The target is a Txe/YoeB family addiction module toxin from Porphyromonas.

Target sequence: MSYKILFTKRADREYKDLQRSGMKSVVAKATRLLLEMKDTPRKGGGKPEILRHYLGKEVWSRRLDKKNRMVYEIRDGEIIVLVLSVTGHYDDK

Starting antibody Fv, numbered sequentially along each chain: VH: QVQLQQSGAELSKPGASVKMSCKASGYTFTDFIMHWIKQRPGQGLEWIGYIRPYSGFTEYNQNFKDKATLTADKSSSTAYMELSSLTSEDSAVYYCARSARGLNYWGQGTTLTVSS VL: DIQLTQSPSSLAVSAGDNVTMSCKSSQSVLDEDVEINFLAWYQQKPGQSPKLLIYWASNRYSGVPDRFTGSGSGTDFTLTISRVQVEDLAIYYCHQAYNGHTFGGGTKLEIK

Folding the sequences together gives this model.
């Protein structure tokens, strides 16, 4: 069963900025991780870690490089992965 | 081929507890949320809560948080609901249902009768 | 808590008629981050378990006839059944999954 990958407006802007910046290895890793998360959102590359301070939500991170992390929410009832950030600085809490 | 097989009818007395089961087959049990729903005779559907079998995380309807306890056994692909301090208002059919963009598979229901 | 109000509570129609029923939410069930209304419709025939008809307000579940149509957004939702058939005799429930989970009170459809 495949998850639908969706981006918040913020995450979409961040991803486009990474693409424009010429950070090819970071973008390539993000693309590979997004494809993995369609089937295995809790396992795989980038050292997936649960972030426990998001009450009522299941939020994870995966490393893209030393500076950047992909932060995403898993919504199992709807089979959605919602990408919240690709820089790792998700501070809306 | 997805199937949710619920345990058989229960007859209980007021004040007792009952534990009913929902055995899942035809899919990976830990990949999906399992819901429980109450329906009294001739009445509508009332959401009780759900469990995420992967983690054991539960969420309850406020009206059921002191009444129902949801658990899951990954090794047997079985979800359980325990109802405590039974009263006649607990007499109903109870369904388990799998969530995947809507409640797309339902068990056949377990009838509970609480009689004095 | 999000409340769902269904109307009418019951209706009776002739086979071949078109039927419209309403589900109104006390708060919006549109998640603006994903642009999805987390509202579903279920059919419960006498003596049977409920069956999923529509998810995300307007998506027909696999195997559901195209005469069943879900529409609406935010707080106001409609299930339409075109050319109603005798086997459509059932109670229809809406259900929201945006914040917690809630069922509407149901609409009973009878065929004259």
């Amino acid at each position: 069963m495949s998850y639908k990958i969706l981006f918040t407006k913020r995450a979409d802007r961040e991803y486009k900025d990474l693409q424009r910046s010429g950070m090819k290895s970071v973008v390539a890793k993000a693309t590979r991780l997004l494809l993995e998360m369609k089937d295995t959102p809790r396992k795989g590359g980038g050292k997936p870690e649960i972030l426990r301070h998001y009450l009522g939500k299941e939020v994870w991170s995966r490393r893209l490089d030393k500076k950047n992390r992909m932060v995403y929410e898993i919504r199992d009832g709807e089979i959605i992965v919602l990408v919240l950030s690709v820089t790792g600085h998700y501070d809306d809490k | 081929q997805v199937q949710l097989q619920q345990s058989g009818a229960e007859l209980s007395k007021p004040g007792a507890s009952v534990k009913m089961s929902c055995k899942a087959s035809g899919y990976t049990f830990t990949d999906f949320i399992m819901h429980w729903i109450k329906q009294r005779p001739g009445q509508g559907l009332e959401w009780i809560g759900y469990i995420r079998p992967y983690s054991g995380f539960t969420e309850y309807n406020q009206n059921f948080k002191d009444k129902a306890t949801l658990t899951a056994d990954k090794s047997s692909s079985t979800a359980y609901m325990e109802l405590s301090s039974l009263t006649s208002e607990d007499s109903a059919v109870y369904y388990c249902a799998r969530s995947a963009r809507g409640l797309n598979y339902w068990g056949q229901g377990t009838t509970l009768t609480v009689s004095s | 808590d999000i409340q769902l109000t269904q109307s009418p509570s019951s209706l009776a129609v002739s086979a071949g008629d078109n039927v419209t029923m309403s589900c109104k939410s006390s708060q919006s069930v549109l998640d603006e981050d994903v642009e999805i209304n987390f509202l579903a419709w279920y059919q419960q025939k006498p003596g049977q378990s409920p069956k999923l008809l529509i998810y995300w307000a307007s998506n027909r579940y696999s195997g559901v006839p195209d005469r069943f149509t879900g529409s609406g957004s935010g707080t106001d939702f409609t299930l339409t059944i075109s050319r109603v058939q005798v086997e459509d005799l059932a109670i229809y429930y809406c259900h929201q999954a945006y914040n917690g989970h809630t069922f509407g009170g149901g609409t009973k459809l009878e065929i004259k």

All structures and binding outcomes here come from computed predictions, and none has been measured.

The first mutant, VH F32Y/I33P/A100P, is predicted to be severely damaging. In the starting design, F32 in CDR-H1 rests against target M1 and I79, I33 against D76, and A100 in CDR-H3 against I79. The mutant cannot be placed reliably on the target. Proline restricts the backbone and removes its NH, so both loops may be distorted, but the three mutations cannot be judged separately.

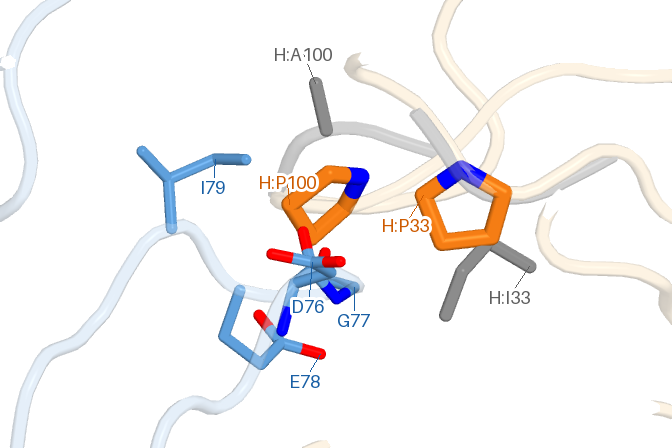
VH A100P and I33P are laid onto the starting pose beside target D76, G77, E78 and I79, with old side chains gray, new ones orange and target residues blue. Each close-up shows one of several predicted models, with close polar atoms joined by dashes; the text goes by what most predictions agree on, which may be fewer bonds.

VH R101Y is expected to hurt badly. R101, in CDR-H3, pairs its backbone with that of target G77, hydrogen-bonds to the backbone of E78 and I79, and lies against E78. With tyrosine, no dependable pose emerges. A rigid ring probably cannot replace arginine's long, flexible reach and multiple hydrogen-bond donors.

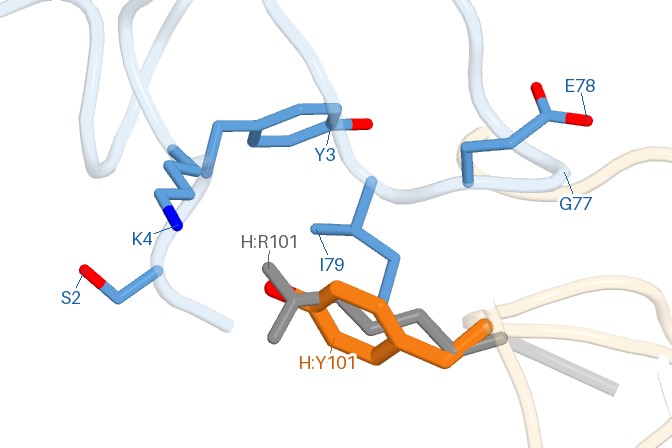
VH R101Y is shown with target S2 to K4 and G77 to I79.

VH Y54D is predicted to be tolerated, without any gain. This CDR-H2 tyrosine leans on target R42, whereas the aspartate ends up near the like-charged D76. VH R52 picks up a salt bridge to D76 but also approaches R42, and CDR-H3 gives up some contact with G77 and I79. The gains and losses may cancel, and the starting design remains the current lead.

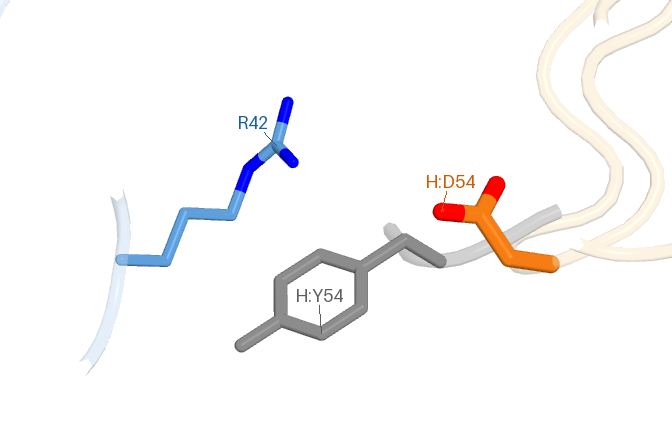
VH Y54D is shown with target R42.

Combining VH D31W/F32W with VL D31L gives a mutant predicted to bind far more weakly. VH D31 only grazes target Y3 and D76, VH F32 covers M1 and I79, and VL D31, in CDR-L1, forms a salt bridge with R75. The mutant's placement is uncertain. Leucine cannot keep that charge pair and adjacent tryptophans may crowd CDR-H1, so either could contribute.

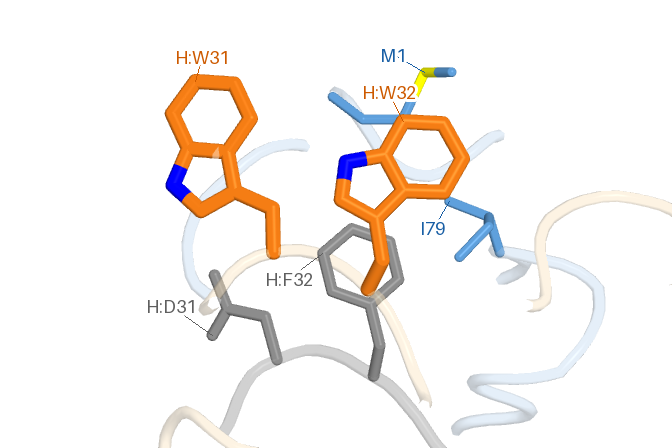
VH F32W and D31W are shown with target M1 and I79.

VH A100W is predicted to be highly damaging. The alanine's methyl group sits against target I79, and with tryptophan the model finds no convincing arrangement of the complex. The likely explanation is too little room for an indole.

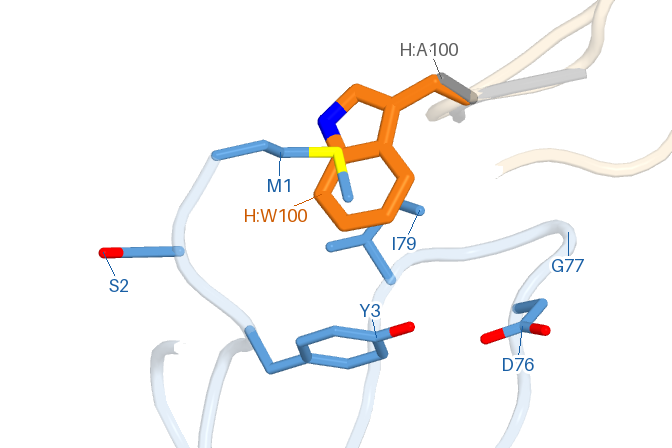
VH A100W is laid onto the starting pose among target M1, S2, Y3, D76, G77 and I79.

With VH S99F, predicted binding is essentially unchanged. This CDR-H3 serine hydrogen-bonds to the backbone of target G77, while phenylalanine instead lies across G77 and E78. Elsewhere, VH F32 loses I79, VH I33 loses D76, and VH R52 loses its salt bridge to E58. The position evidently has room for a larger side chain, though the ring brings no net benefit.

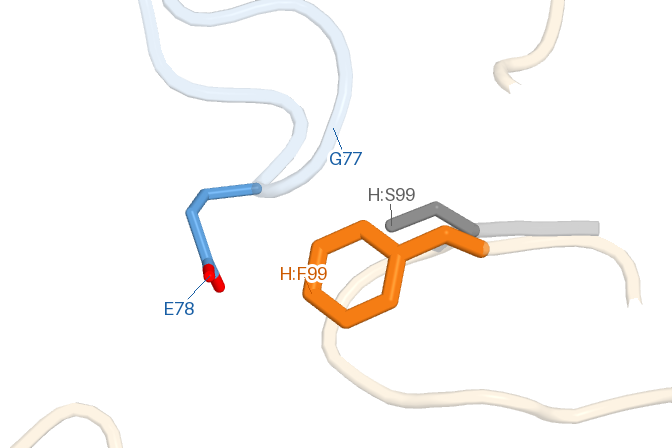
VH S99F is shown with target G77 and E78.

VL D33N is expected neither to help nor to hurt. The CDR-L1 aspartate touches target T8, and asparagine only brushes F7, T8 and L82. The aspartate has no salt bridge here, which may be why its charge is dispensable.

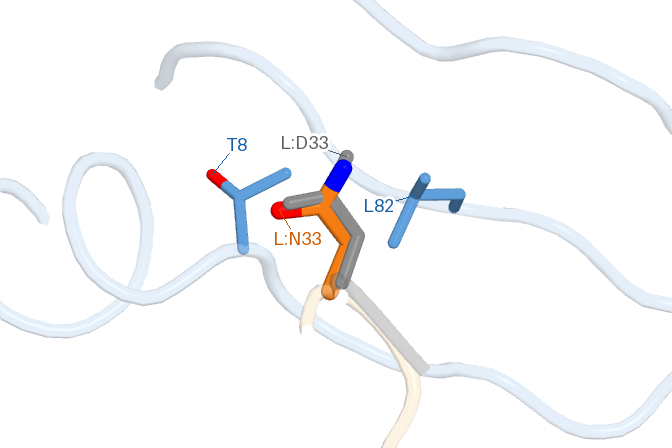
VL D33N is shown with target T8 and L82.

VH S99K is predicted to bind more tightly and becomes the current lead. In place of the serine's hydrogen bond, lysine runs along target G77 and forms a salt bridge with E78. VH R52 switches its salt bridge from E58 to D76, VH R101 gains contact with I79, and VH Y54 leaves R42. Since phenylalanine covers the same residues to no advantage, a positive charge facing this acidic loop is the probable source of the gain.

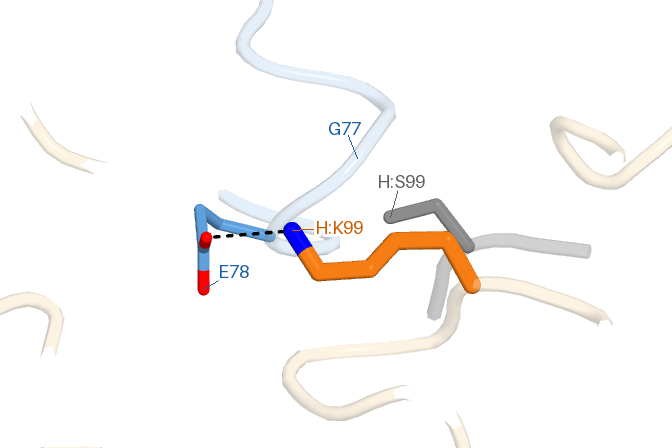
VH S99K is shown with target G77 and E78.

VH K99D/L103F with VL H101Y is expected to hurt a great deal. Aspartate still touches target G77, but it sets a negative charge beside E78 where lysine made a salt bridge, and VH R52 swings back from D76 to E58. Neither VH 103 in CDR-H3 nor VL 101 in CDR-L3 makes lasting contact with the target, before or after. Charge reversal is the natural suspect, although indirect effects of the other mutations remain possible.

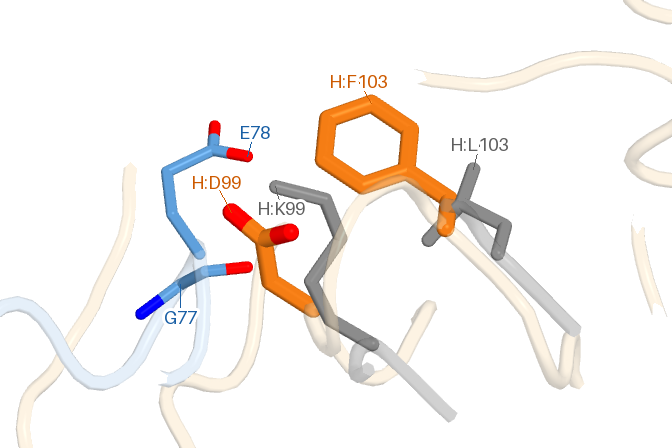
VH K99D and L103F are shown with target G77 and E78.

VH I33Q is predicted to be advantageous and joins K99 in the current lead. Isoleucine merely rests against target D76, whereas glutamine hydrogen-bonds to it and touches both D76 and G77. VH K99 also gains a hydrogen bond to the G77 backbone. An amide seems a better partner for this carboxylate than a hydrocarbon does.

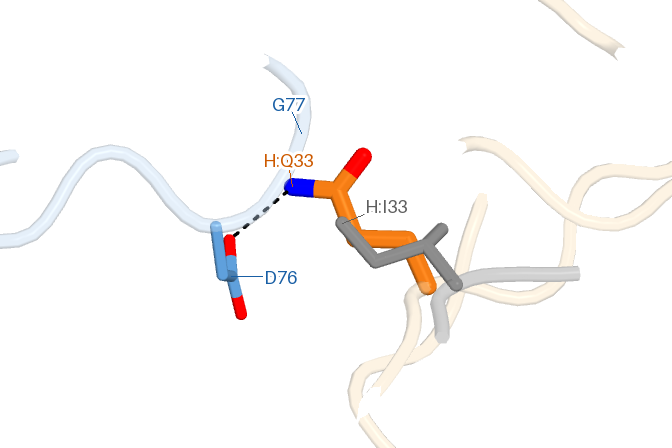
VH I33Q is shown with target D76 and G77.

Predicted binding is much weaker with VH K99G. The lysine's salt bridge to target E78 and its hydrogen bond and packing at G77 all go, leaving glycine in only glancing contact with D76 and G77. Serine and phenylalanine each engaged this loop without a charge, so the size of the loss may reflect having no side chain at all, perhaps along with a looser CDR-H3.

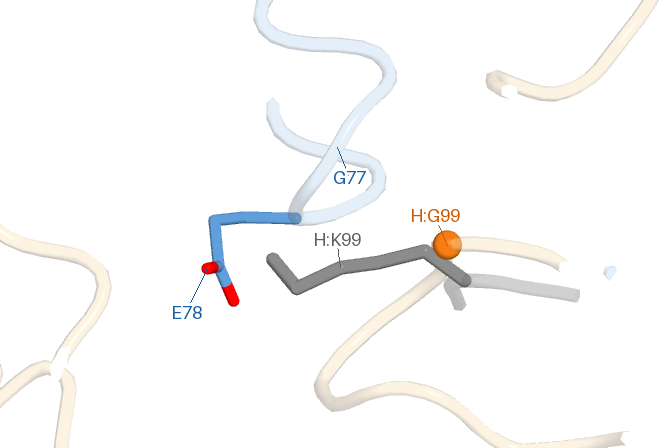
VH K99G is shown with target G77 and E78.

VH F32Y with VL D33E/Y98V is expected to help, and all three mutations enter the current lead. VH F32 by now touches only target I79; tyrosine keeps that contact, adds M1 and hydrogen-bonds to the M1 backbone. VL D33 only skims F7, R75 and L82, while the longer glutamate forms a salt bridge with R75 and lies against L82, albeit near the like-charged E73. VL 98, in CDR-L3, has no persistent target contact in either form. Both new polar interactions are plausible contributors, but neither is tested alone. The result also points to the prolines as the likelier problem in the first mutant, which shared F32Y.

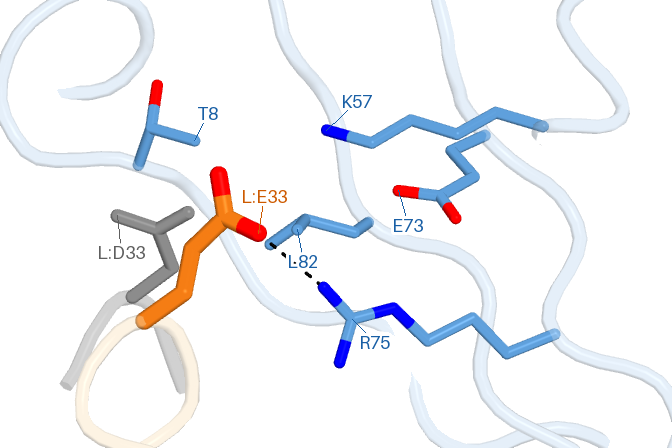
VL D33E is shown with target T8, K57, E73, R75 and L82.

On its own, VL H101Y is predicted to be tolerated, and the current lead stays as it is. Neither side chain steadily engages the target, though VL W56 in CDR-L2 loses its packing against E78. This makes H101Y an unlikely cause of the earlier drop that accompanied VH K99D.

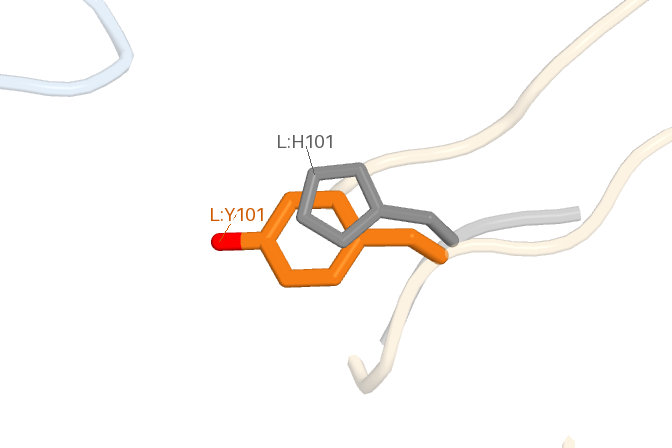
VL H101Y is shown, with no target residue near enough to draw.

VH R101I is predicted to bind much more weakly. In the current lead, arginine contacts target M1, E78 and I79 and hydrogen-bonds to the backbone of S2, G77, E78 and I79. Isoleucine retains only the nonpolar contacts with M1 and I79, and packing is also lost from VH Q33 to G77, VH R52 to D76 and VL W56 to E78. Together with R101Y, this suggests that the arginine's hydrogen bonds anchor the surrounding interface.

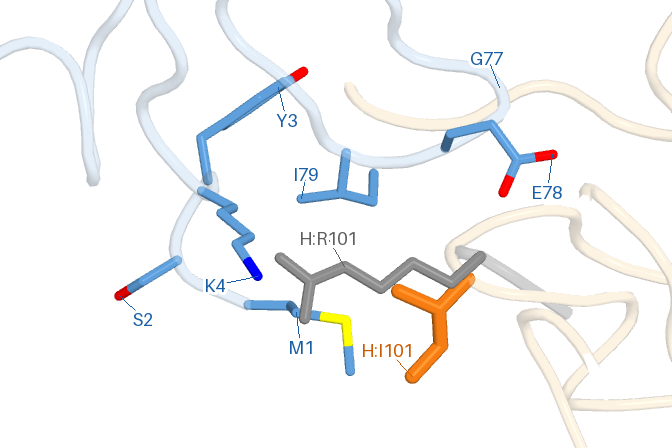
VH R101I is shown with target M1 to K4 and G77 to I79.

VH R52Q/Y54L/A100V is predicted to be damaging. Glutamine gives up the arginine's salt bridge and hardly reaches target D76, leucine loses the contact that tyrosine again makes with R42, and valine touches M1 instead of I79. VH K99 also stops packing against G77. Since position 54 accepted aspartate earlier, the lost charge at 52 or the extra bulk at 100 seems more likely to matter, though neither is isolated.

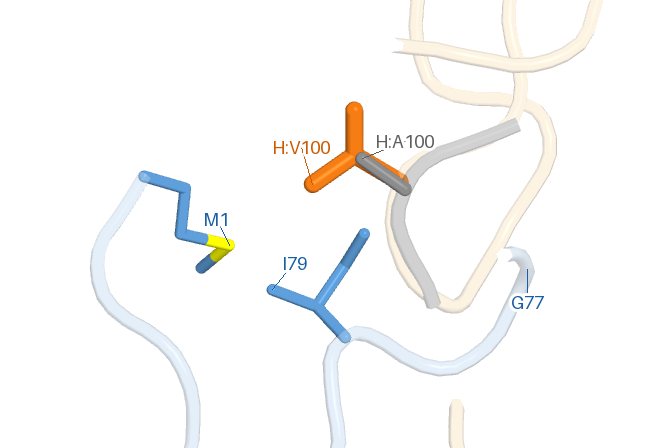
VH A100V is shown with target M1, G77 and I79.

VL A97N makes little difference to predicted binding and is not kept. This CDR-L3 alanine is at the edge of contact with target E78, and asparagine reaches it with a hydrogen bond. Meanwhile VL F38 loses contact with I80, which may offset the new bond.

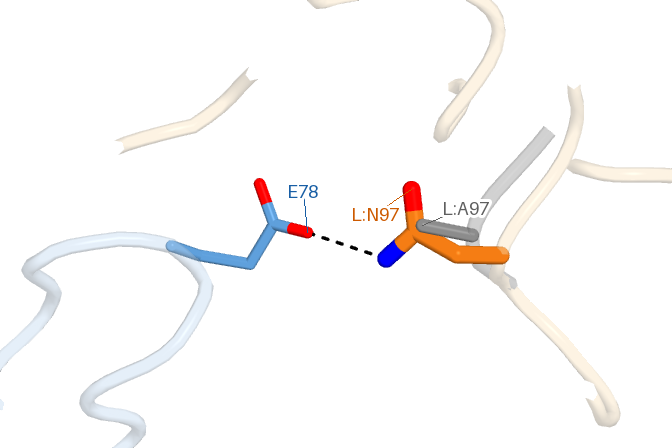
VL A97N is shown with target E78.

VH D31Y with VL I36Y/F38N is expected to hurt. VH 31 only brushes target Y3 as either residue. In CDR-L1, I36 lightly touches L6 and I80, and its tyrosine replacement hydrogen-bonds to K4. N38 hydrogen-bonds to E78 but gives up the phenylalanine's packing on E78 and I80. The new polar contacts may not repay the loss of nonpolar cover over I80, although the individual effects are unresolved.

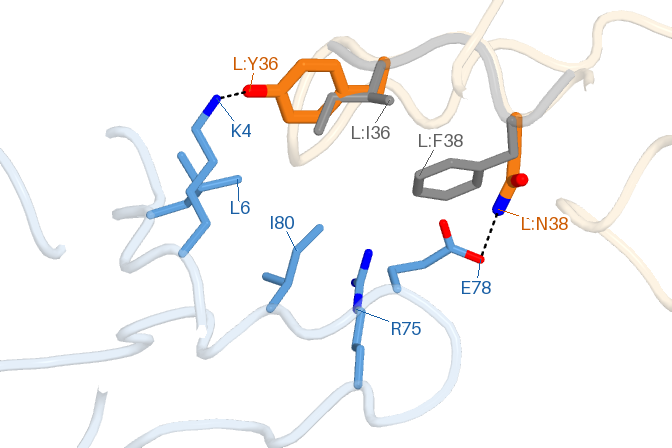
VL F38N and I36Y are shown with target K4, L6, R75, E78 and I80.

The best design overall carries VH F32Y/I33Q/S99K and VL D33E/Y98V. It is predicted to bind far more tightly than the starting design, with a confidently modelled interface.

Its sequence is: VH: QVQLQQSGAELSKPGASVKMSCKASGYTFTDYQMHWIKQRPGQGLEWIGYIRPYSGFTEYNQNFKDKATLTADKSSSTAYMELSSLTSEDSAVYYCARKARGLNYWGQGTTLTVSS VL: DIQLTQSPSSLAVSAGDNVTMSCKSSQSVLDEEVEINFLAWYQQKPGQSPKLLIYWASNRYSGVPDRFTGSGSGTDFTLTISRVQVEDLAIYYCHQAVNGHTFGGGTKLEIK

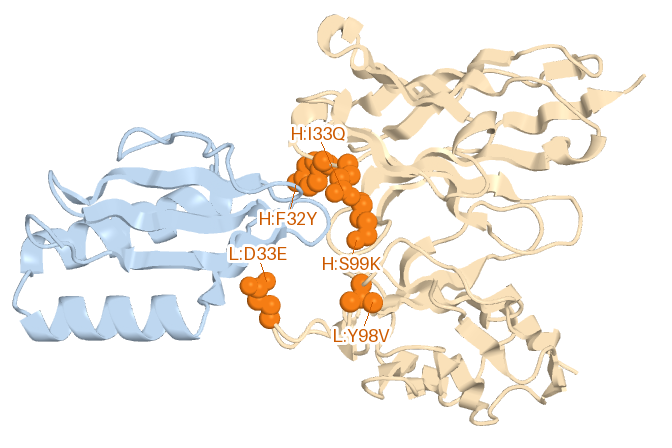
The final complex is shown with the target pale blue, the binder pale orange and the side chains that differ from the start as orange spheres.

The predictions favor a binder that meets the target's acidic D76–G77–E78 loop with positive charges and hydrogen-bond donors: arginine at VH 101 for the backbone, lysine at VH 99 for E78, and glutamine at VH 33 and arginine at VH 52 for D76. Beside these, target M1 and I79 suit tyrosine at VH 32, with a small residue at VH 100 against I79. On the neighboring strands, the favored design pairs target R75 with acidic VL D31 and E33, and covers L6, I80 and L82 with VL V34, F38 and W56, the last also touching K4 and hydrogen-bonding to E78. VH 54 and VL 97 and 101 appear more forgiving.

The predictions argue most clearly against replacing VH R101, putting tryptophan at VH 100 or leaving VH 99 without a side chain. Less certainly, because the evidence comes from combined mutations, they disfavor an acid at VH 99, prolines at VH 33 and 100, and trading the aromatic cover on target I80 for extra hydrogen bonds.